# Fitting a nanobody to a polar site on a fimbrial protein

A surface rich in asparagine, glutamine, serine and threonine poses a difficult chemical problem. Water already satisfies these groups, so a binder must replace the hydrogen bonds it displaces while making use of whatever nonpolar surface is available. The target here, a fimbrial protein from Morganellaceae (possibly a single domain of it), presents such a site across several loops and strands. The binder is a nanobody of 116 residues.

Target sequence: NIDIPITLSCAAGTNIKVNVTSDAIDNASTGKLSLTGPNKATGIAVQLLNNTSNPITLNTQWTQQDNVPEGDYIFGWKARYIKTSNTVTPGTANTTATVNIRYE

Starting nanobody: EVQLVESGGGLVQAGGSLRLSCAASGSISNILLMGWYRQAPGKQRVVVASIGSDGTLYYSNSVKGRFTISRDNAKNTVYLQMNSLKPEDTAVYYCWLYMEDDLEYWGQGTQVTVSS

Predicted structure:
Amino acid sequence: NIDIPITLSCAAGTNIKVNVTSDAIDNASTGKLSLTGPNKATGIAVQLLNNTSNPITLNTQWTQQDNVPEGDYIFGWKARYIKTSNTVTPGTANTTATVNIRYE
Amino acid sequence: EVQLVESGGGLVQAGGSLRLSCAASGSISNILLMGWYRQAPGKQRVVVASIGSDGTLYYSNSVKGRFTISRDNAKNTVYLQMNSLKPEDTAVYYCWLYMEDDLEYWGQGTQVTVSS
């Protein structure tokens, strides 16, 4: 797993709503992003995981944390490569996602 | 080896309610997600709702406010309470679970039919 460094500076009592979006989705329900770009690897996706290693569902809003304390809030998200087919071909492993954050 | 047993489907009038249940058994290690998909005739199977081991909830936009997902971790069982049912909710509903080592399992499906 590779840590995804996202830190917010929050006022006490903040509710954090998140929606992770991407144009390169392999499986939204299990947080899998497809690879992009020329000469990309095949049979591999990037899976996004939250701080409890649950897959992050893409293209939907959820509450990351209610009523956070004042100060820095660390998401603790991770990414990993994961096979999507029995056959993997080598190549680059780039992908993108947008983290949309809403404070309430 | 994991087996999923679904129950609770059936025929109901529009505006009515149904509760689906799905119990998982077998060699269960760490179930990360449990949820429900549905497939209407001639359509793709699409996610309805899911719930994570940490309580994280997902609902598709078409069911928000009408359906409630819950899970009983002690029984490895997921529930879907379906209220205010509409004819467009008619589909085969599939129980689904996702385990830590990228394993997923599907139920056999239970028919839900909502008459107008």

All structures are modeled, and the effects on binding are estimates that no experiment has tested. Residues are numbered sequentially along each chain, without an antibody numbering scheme.

At the start, the nanobody's CDR1 loop rests against target P55, CDR2 follows the target loop from N50 to T60, and CDR3 reaches target T30, K32, Q47 and I82. Each trial makes one or more swaps in the incumbent, the best design so far, and is compared with it.

## Trial 1: D102W

With D102W in CDR3, the nanobody is predicted to bind far worse. The aspartate forms a salt bridge with target K32 and lies against target I82. Tryptophan offers more nonpolar surface but no charge, and the variant cannot be placed reliably on the target. Loss of the ion pair is a likely cause.

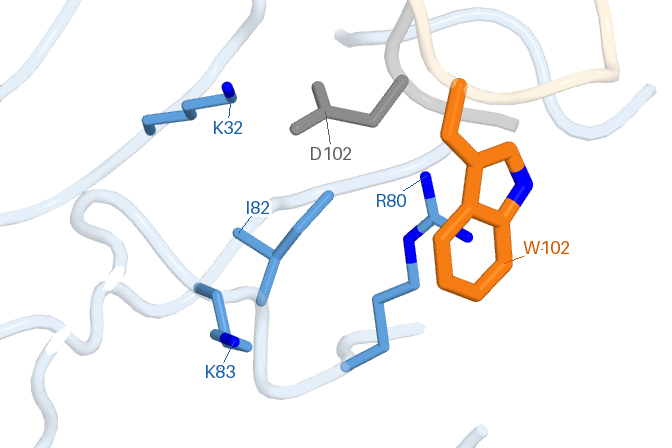
D102W laid onto the earlier design's pose near target K32, R80, I82 and K83, with the old side chain gray, the new one orange and target residues blue. The close-ups each come from a single predicted structure, whose polar contacts are dashed; the text follows the consensus of the predictions, so the two can differ.

## Trial 2: Y98R

Predicted binding is sharply reduced by Y98R, also in CDR3. The tyrosine does two jobs, resting against target T30 and P55 while hydrogen-bonding to target Q47. Arginine can donate hydrogen bonds, but it probably cannot reproduce the ring's fit. No dependable binding arrangement emerges.

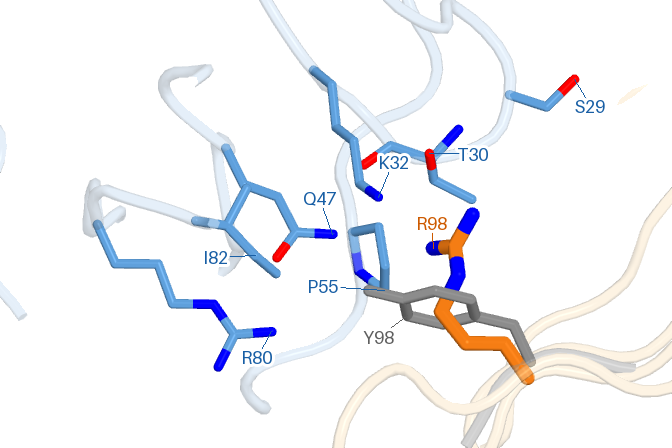
Y98R laid onto the earlier design's pose, with target T30, K32, Q47 and P55 among the residues drawn.

## Trial 3: D102F

The D102F variant is predicted to bind much more weakly. Phenylalanine might suit target I82, but it leaves target K32 without its salt-bridge partner, and the modeled complex is uncertain. A smaller ring than tryptophan's is evidently no remedy.

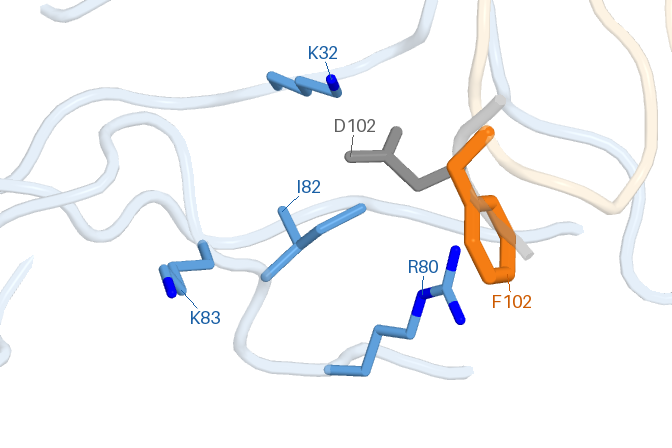
D102F beside target K32, R80, I82 and K83.

## Trial 4: Y98E

Y98E brings a large reduction in predicted binding. Glutamate could in principle accept a hydrogen bond from target Q47, but it has no flat face to set against target T30 and P55, and its complex cannot be modeled with confidence. Since both charges fare badly, the missing aromatic ring is the simplest explanation.

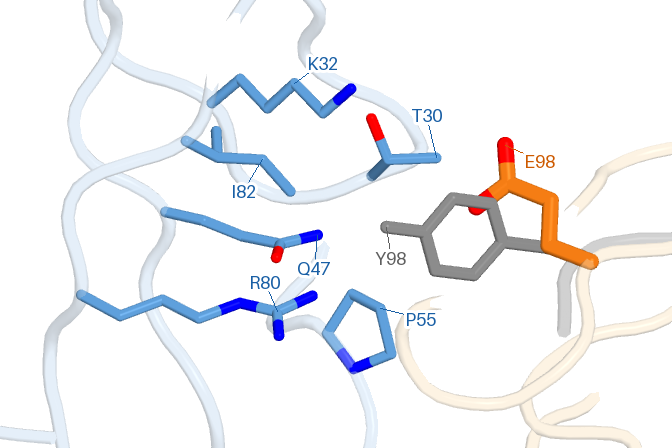
Y98E laid onto the earlier design's pose near target T30, K32, Q47 and P55.

## Trial 5: L33S

After L33S in CDR1, the nanobody is predicted to bind worse. The leucine covers part of target P55, whose ring is one of the few nonpolar features in this loop. Serine is presumably too short and polar to do the same, although the variant's placement is too uncertain to show it.

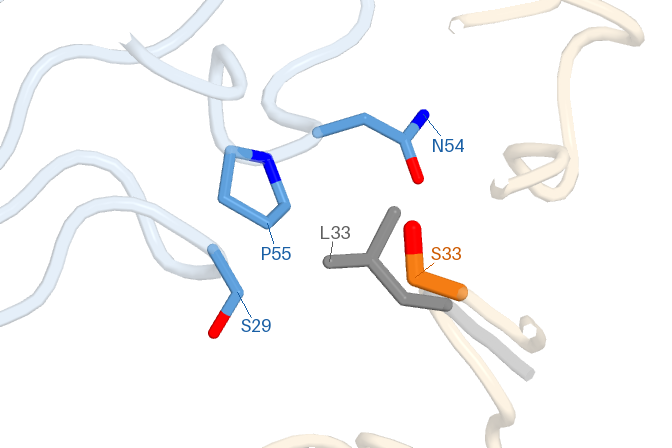
L33S with target S29, N54 and P55.

## Trial 6: D102G

Predicted binding is greatly reduced with D102G. Removing the side chain removes the partner for target K32 and the contact with target I82, and again no reliable complex results. Glycine cannot crowd its neighbors, so bulk alone does not explain the losses at this position. All three replacements lack the carboxylate.

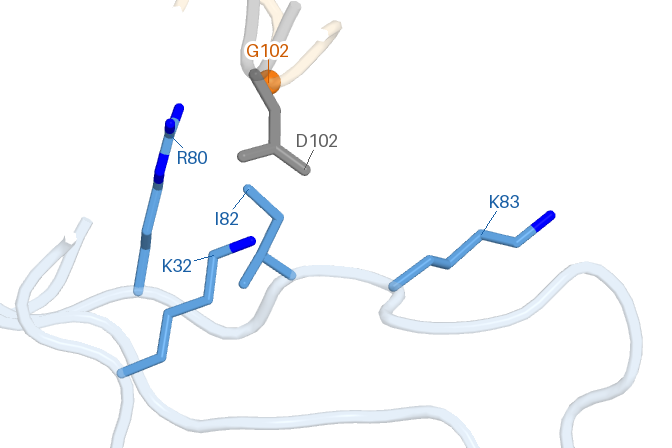
D102G near target K32, R80, I82 and K83.

## Trial 7: L32F

L32F, in CDR1, gives a design predicted to bind more weakly. Like its neighbor, this leucine touches target P55. Aromatic rings often stack well on proline, yet this variant has no well-defined position on the target. The broader, stiffer side chain may not fit the available space.

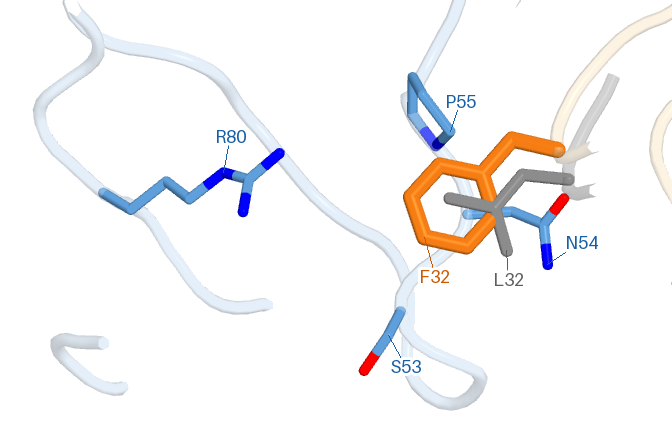
L32F alongside target S53, N54, P55 and R80.

## Trial 8: L33I

With L33I, predicted binding is reduced. Isoleucine still touches target P55, so the contacts do not explain the loss. Taken with the serine result, it suggests that leucine's particular shape matters, since isoleucine is similarly hydrophobic but branches closer to the backbone.

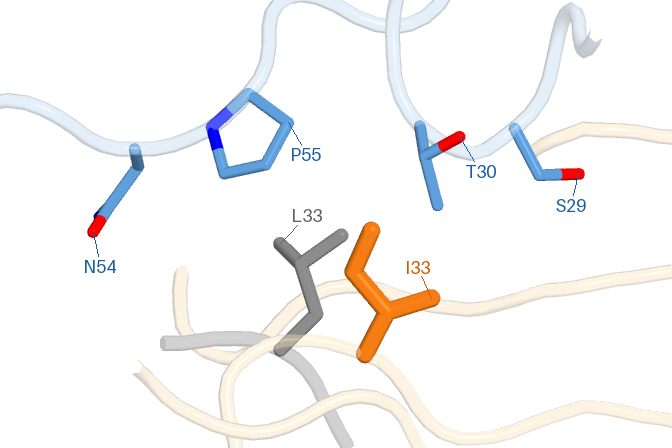
L33I with target S29, T30, N54 and P55.

## Trial 9: G52F

The nanobody carrying G52F in CDR2 is predicted to bind far more weakly. The glycine only grazes target N54, but it sits just before binder S53 and D54, which hydrogen-bond to the target loop. A phenyl ring could obstruct that approach or distort CDR2. With no trustworthy model of the complex, both remain conjectures.

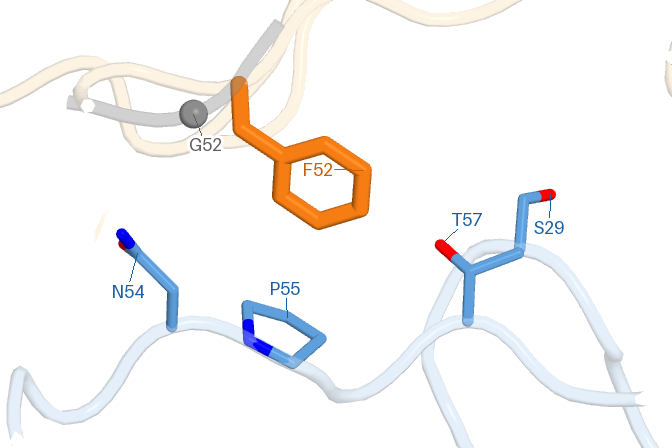
G52F near target S29, N54, P55 and T57.

## Trial 10: W96H

Predicted binding is improved by W96H in CDR3. Tryptophan lies against target T30, whereas histidine meets target S29 and hydrogen-bonds to it. In the framework, binder Y37 now rests against target S29, and binder V47 reaches target N59 and T60. The smaller, more polar ring seems to suit this hydroxyl-rich loop and may let the framework settle closer. This variant becomes the incumbent.

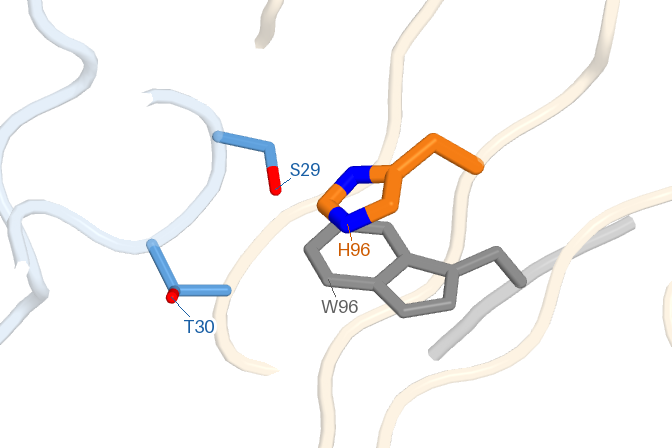
W96H beside target S29 and T30.

## Trial 11: L57T

Adding L57T in CDR2 yields a design predicted to bind worse than the incumbent. Leucine has only glancing contact with target Q61 and W62, and threonine merely brushes W62. Elsewhere, binder Y37 gains a hydrogen bond to target S29, but binder V47 loses target N59 and T60, and binder S50 loses its hydrogen bond to target T57. The cost appears indirect, arising from a shift in how the nanobody sits.

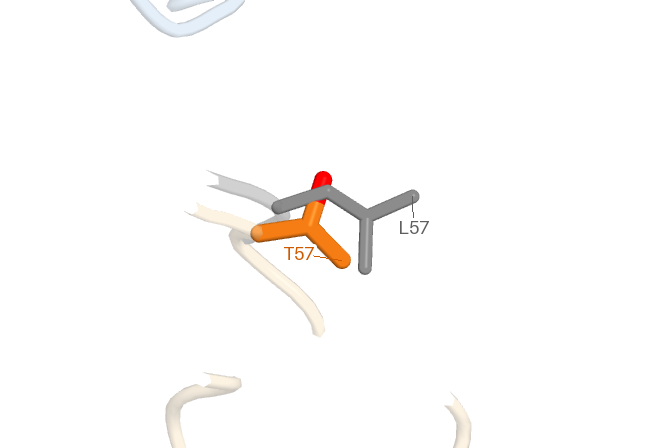
L57T, with no target residue close enough to be drawn.

## Trial 12: E104P

E104P, in the binder's CDR3, is predicted to weaken binding severely. The glutamate hydrogen-bonds to target N27 and S29. Proline's side chain can make no such bonds, and it also constrains the backbone. Either effect could explain why the variant finds no convincing place on the target.

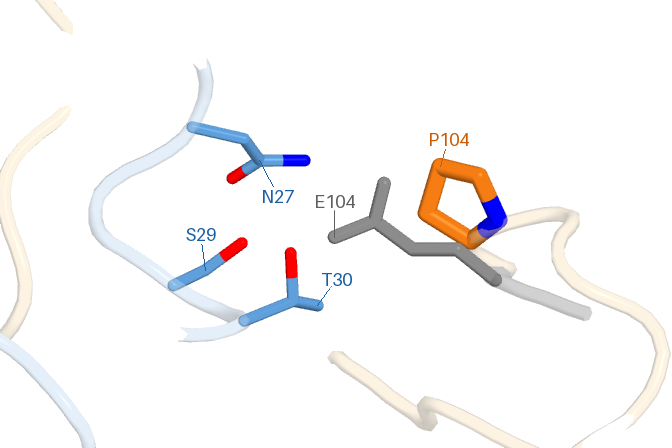
E104P laid onto the earlier design's pose near target N27, S29 and T30.

## Trial 13: Y59R/Y98K

Together, Y59R in CDR2 and Y98K in CDR3 are predicted to make binding much worse. Binder Y59 pairs through its backbone with target Q61, a bond that arginine could in principle keep. Lysine gives up the tyrosine ring that meets target T30, P55 and Q47, and the resulting complex is unreliable. The loss agrees with the earlier swaps at position 98, but this trial cannot apportion it between the two changes.

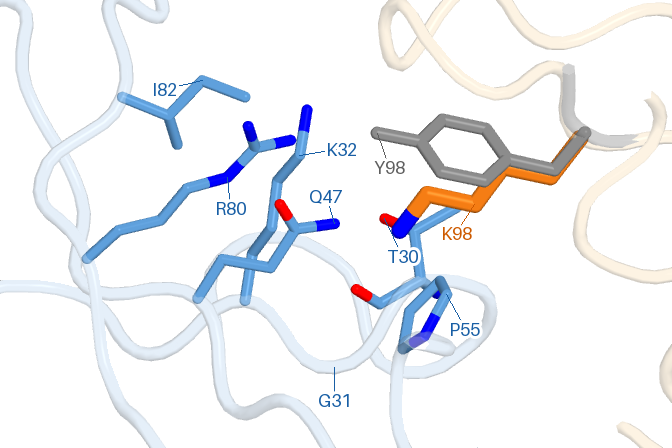
Y98K laid onto the earlier design's pose, with target T30, K32, Q47 and P55 among the residues drawn.

## Trial 14: Y58N

The CDR2 swap Y58N leaves predicted binding reduced. Tyrosine spans target T57, T60 and W62, while asparagine keeps only W62. Binder E104 gains contact with target T30, but binder L32 and L33 come away from target P55, and binder V47 from target N59. Asparagine seems to surrender the ring's contacts without allowing a compensating fit.

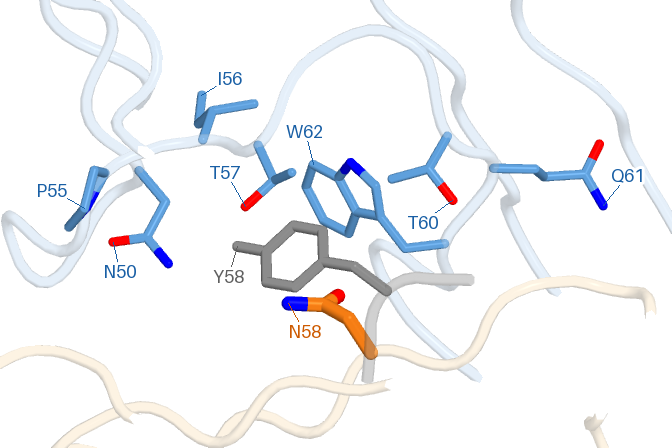
Y58N with target P55, T57, T60, Q61 and W62 among the residues drawn.

## Trial 15: L57T/Y58G

With L57T/Y58G, the nanobody is predicted to bind more tightly. Glycine only skims target T60, Q61 and W62, but binder T57 now makes a backbone-to-backbone hydrogen bond with target T63. Binder S50 leaves target T57 for W62, binder K64 forms a salt bridge with the target's terminal E104, and the binder's own E104 touches target T30. Binder V47 loses target N59.

Removing the side chain at 58 plausibly lets CDR2 lie closer to the target strand, extending the backbone pairing begun by binder Y59. L57T alone is unfavorable, so glycine matters in this combination. Y58G is not tested alone, however, and the threonine's contribution is unknown. Both swaps enter the incumbent.

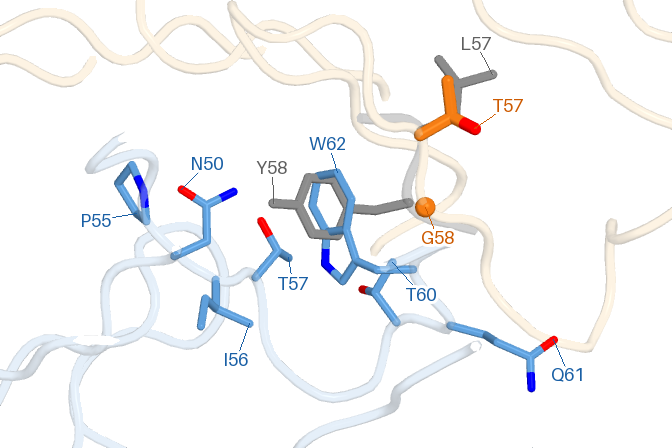
L57T/Y58G near target T57, T60, Q61 and W62.

## Trial 16: T57H/Y59K

Predicted binding is reduced when T57H and Y59K are made together in CDR2. Both backbone hydrogen bonds survive, from binder 57 to target T63 and from binder 59 to target Q61, so the contacts leave the decline unexplained. Threonine and tyrosine both favor extended strands and may support this segment better, but neither swap can be blamed individually.

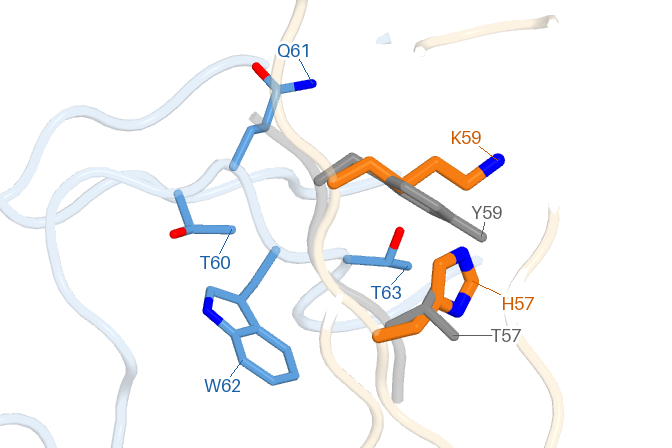
T57H/Y59K beside target T60, Q61, W62 and T63.

## Trial 17: T56R

T56R in CDR2 produces a design predicted to bind better. Threonine touches only target W62. Arginine keeps that contact, extends along target Q64, and hydrogen-bonds to target N51 and the backbone of Q64. Binder L33 also reaches target W62, while binder K64 loses its salt bridge. Arginine probably suits this spot because its long stem can lie against the tryptophan while its tip reaches polar partners. The swap is kept.

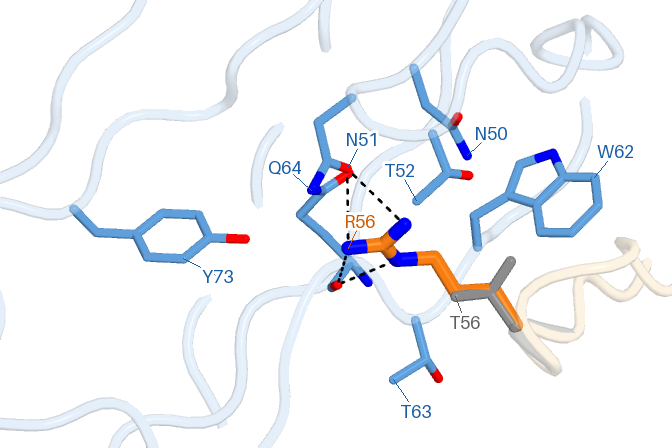
T56R with target N51, W62, T63 and Q64 among the residues drawn.

## The design with T56R/L57T/Y58G/W96H

This variant is the best overall. It is predicted to bind far better than the starting nanobody, and its interface is modeled with confidence.

Final nanobody: EVQLVESGGGLVQAGGSLRLSCAASGSISNILLMGWYRQAPGKQRVVVASIGSDGRTGYSNSVKGRFTISRDNAKNTVYLQMNSLKPEDTAVYYCHLYMEDDLEYWGQGTQVTVSS

In this model, binder H96 still touches target S29, although their hydrogen bond is no longer seen. Binder K64 hydrogen-bonds to target Q61 but lies near target R102, a possible source of repulsion.

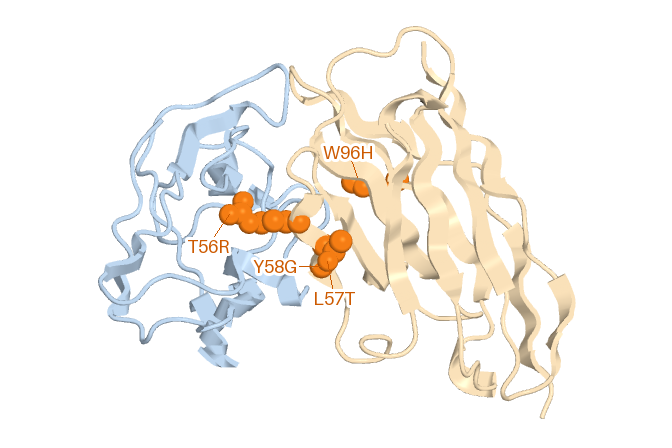
The whole final complex, with the target pale blue, the binder pale orange and the side chains that differ from the start shown as orange spheres.

## What this target wants from a binder

In CDR3, the predictions favor a carboxylate at binder 102 for target K32, and tyrosine at 98 to cover target T30 and P55 while bonding to Q47. Facing the target loop from N27 to T30, they prefer histidine to tryptophan at binder 96, and glutamate to proline at 104. In CDR1, they favor leucines at 32 and 33 against target P55.

In CDR2, the modeled preference is for a close approach. Glycine at binder 52 and the pairing of T57 with G58 appear to allow it, with binder 57 and 59 bonding to the backbone of target T63 and Q61. Arginine at 56 combines contact with target W62 and hydrogen bonds to N51 and Q64. Binder S53 and D54 supply further hydrogen bonds, though neither is varied here.

The predictions disfavor removing the charge at binder 102, putting a charged residue at 98, adding bulk at 32 or 52, and replacing leucine 33 with even its close isomer. They also caution against judging neighboring positions separately, since threonine at 57 is a predicted liability beside tyrosine yet belongs to the best design beside glycine.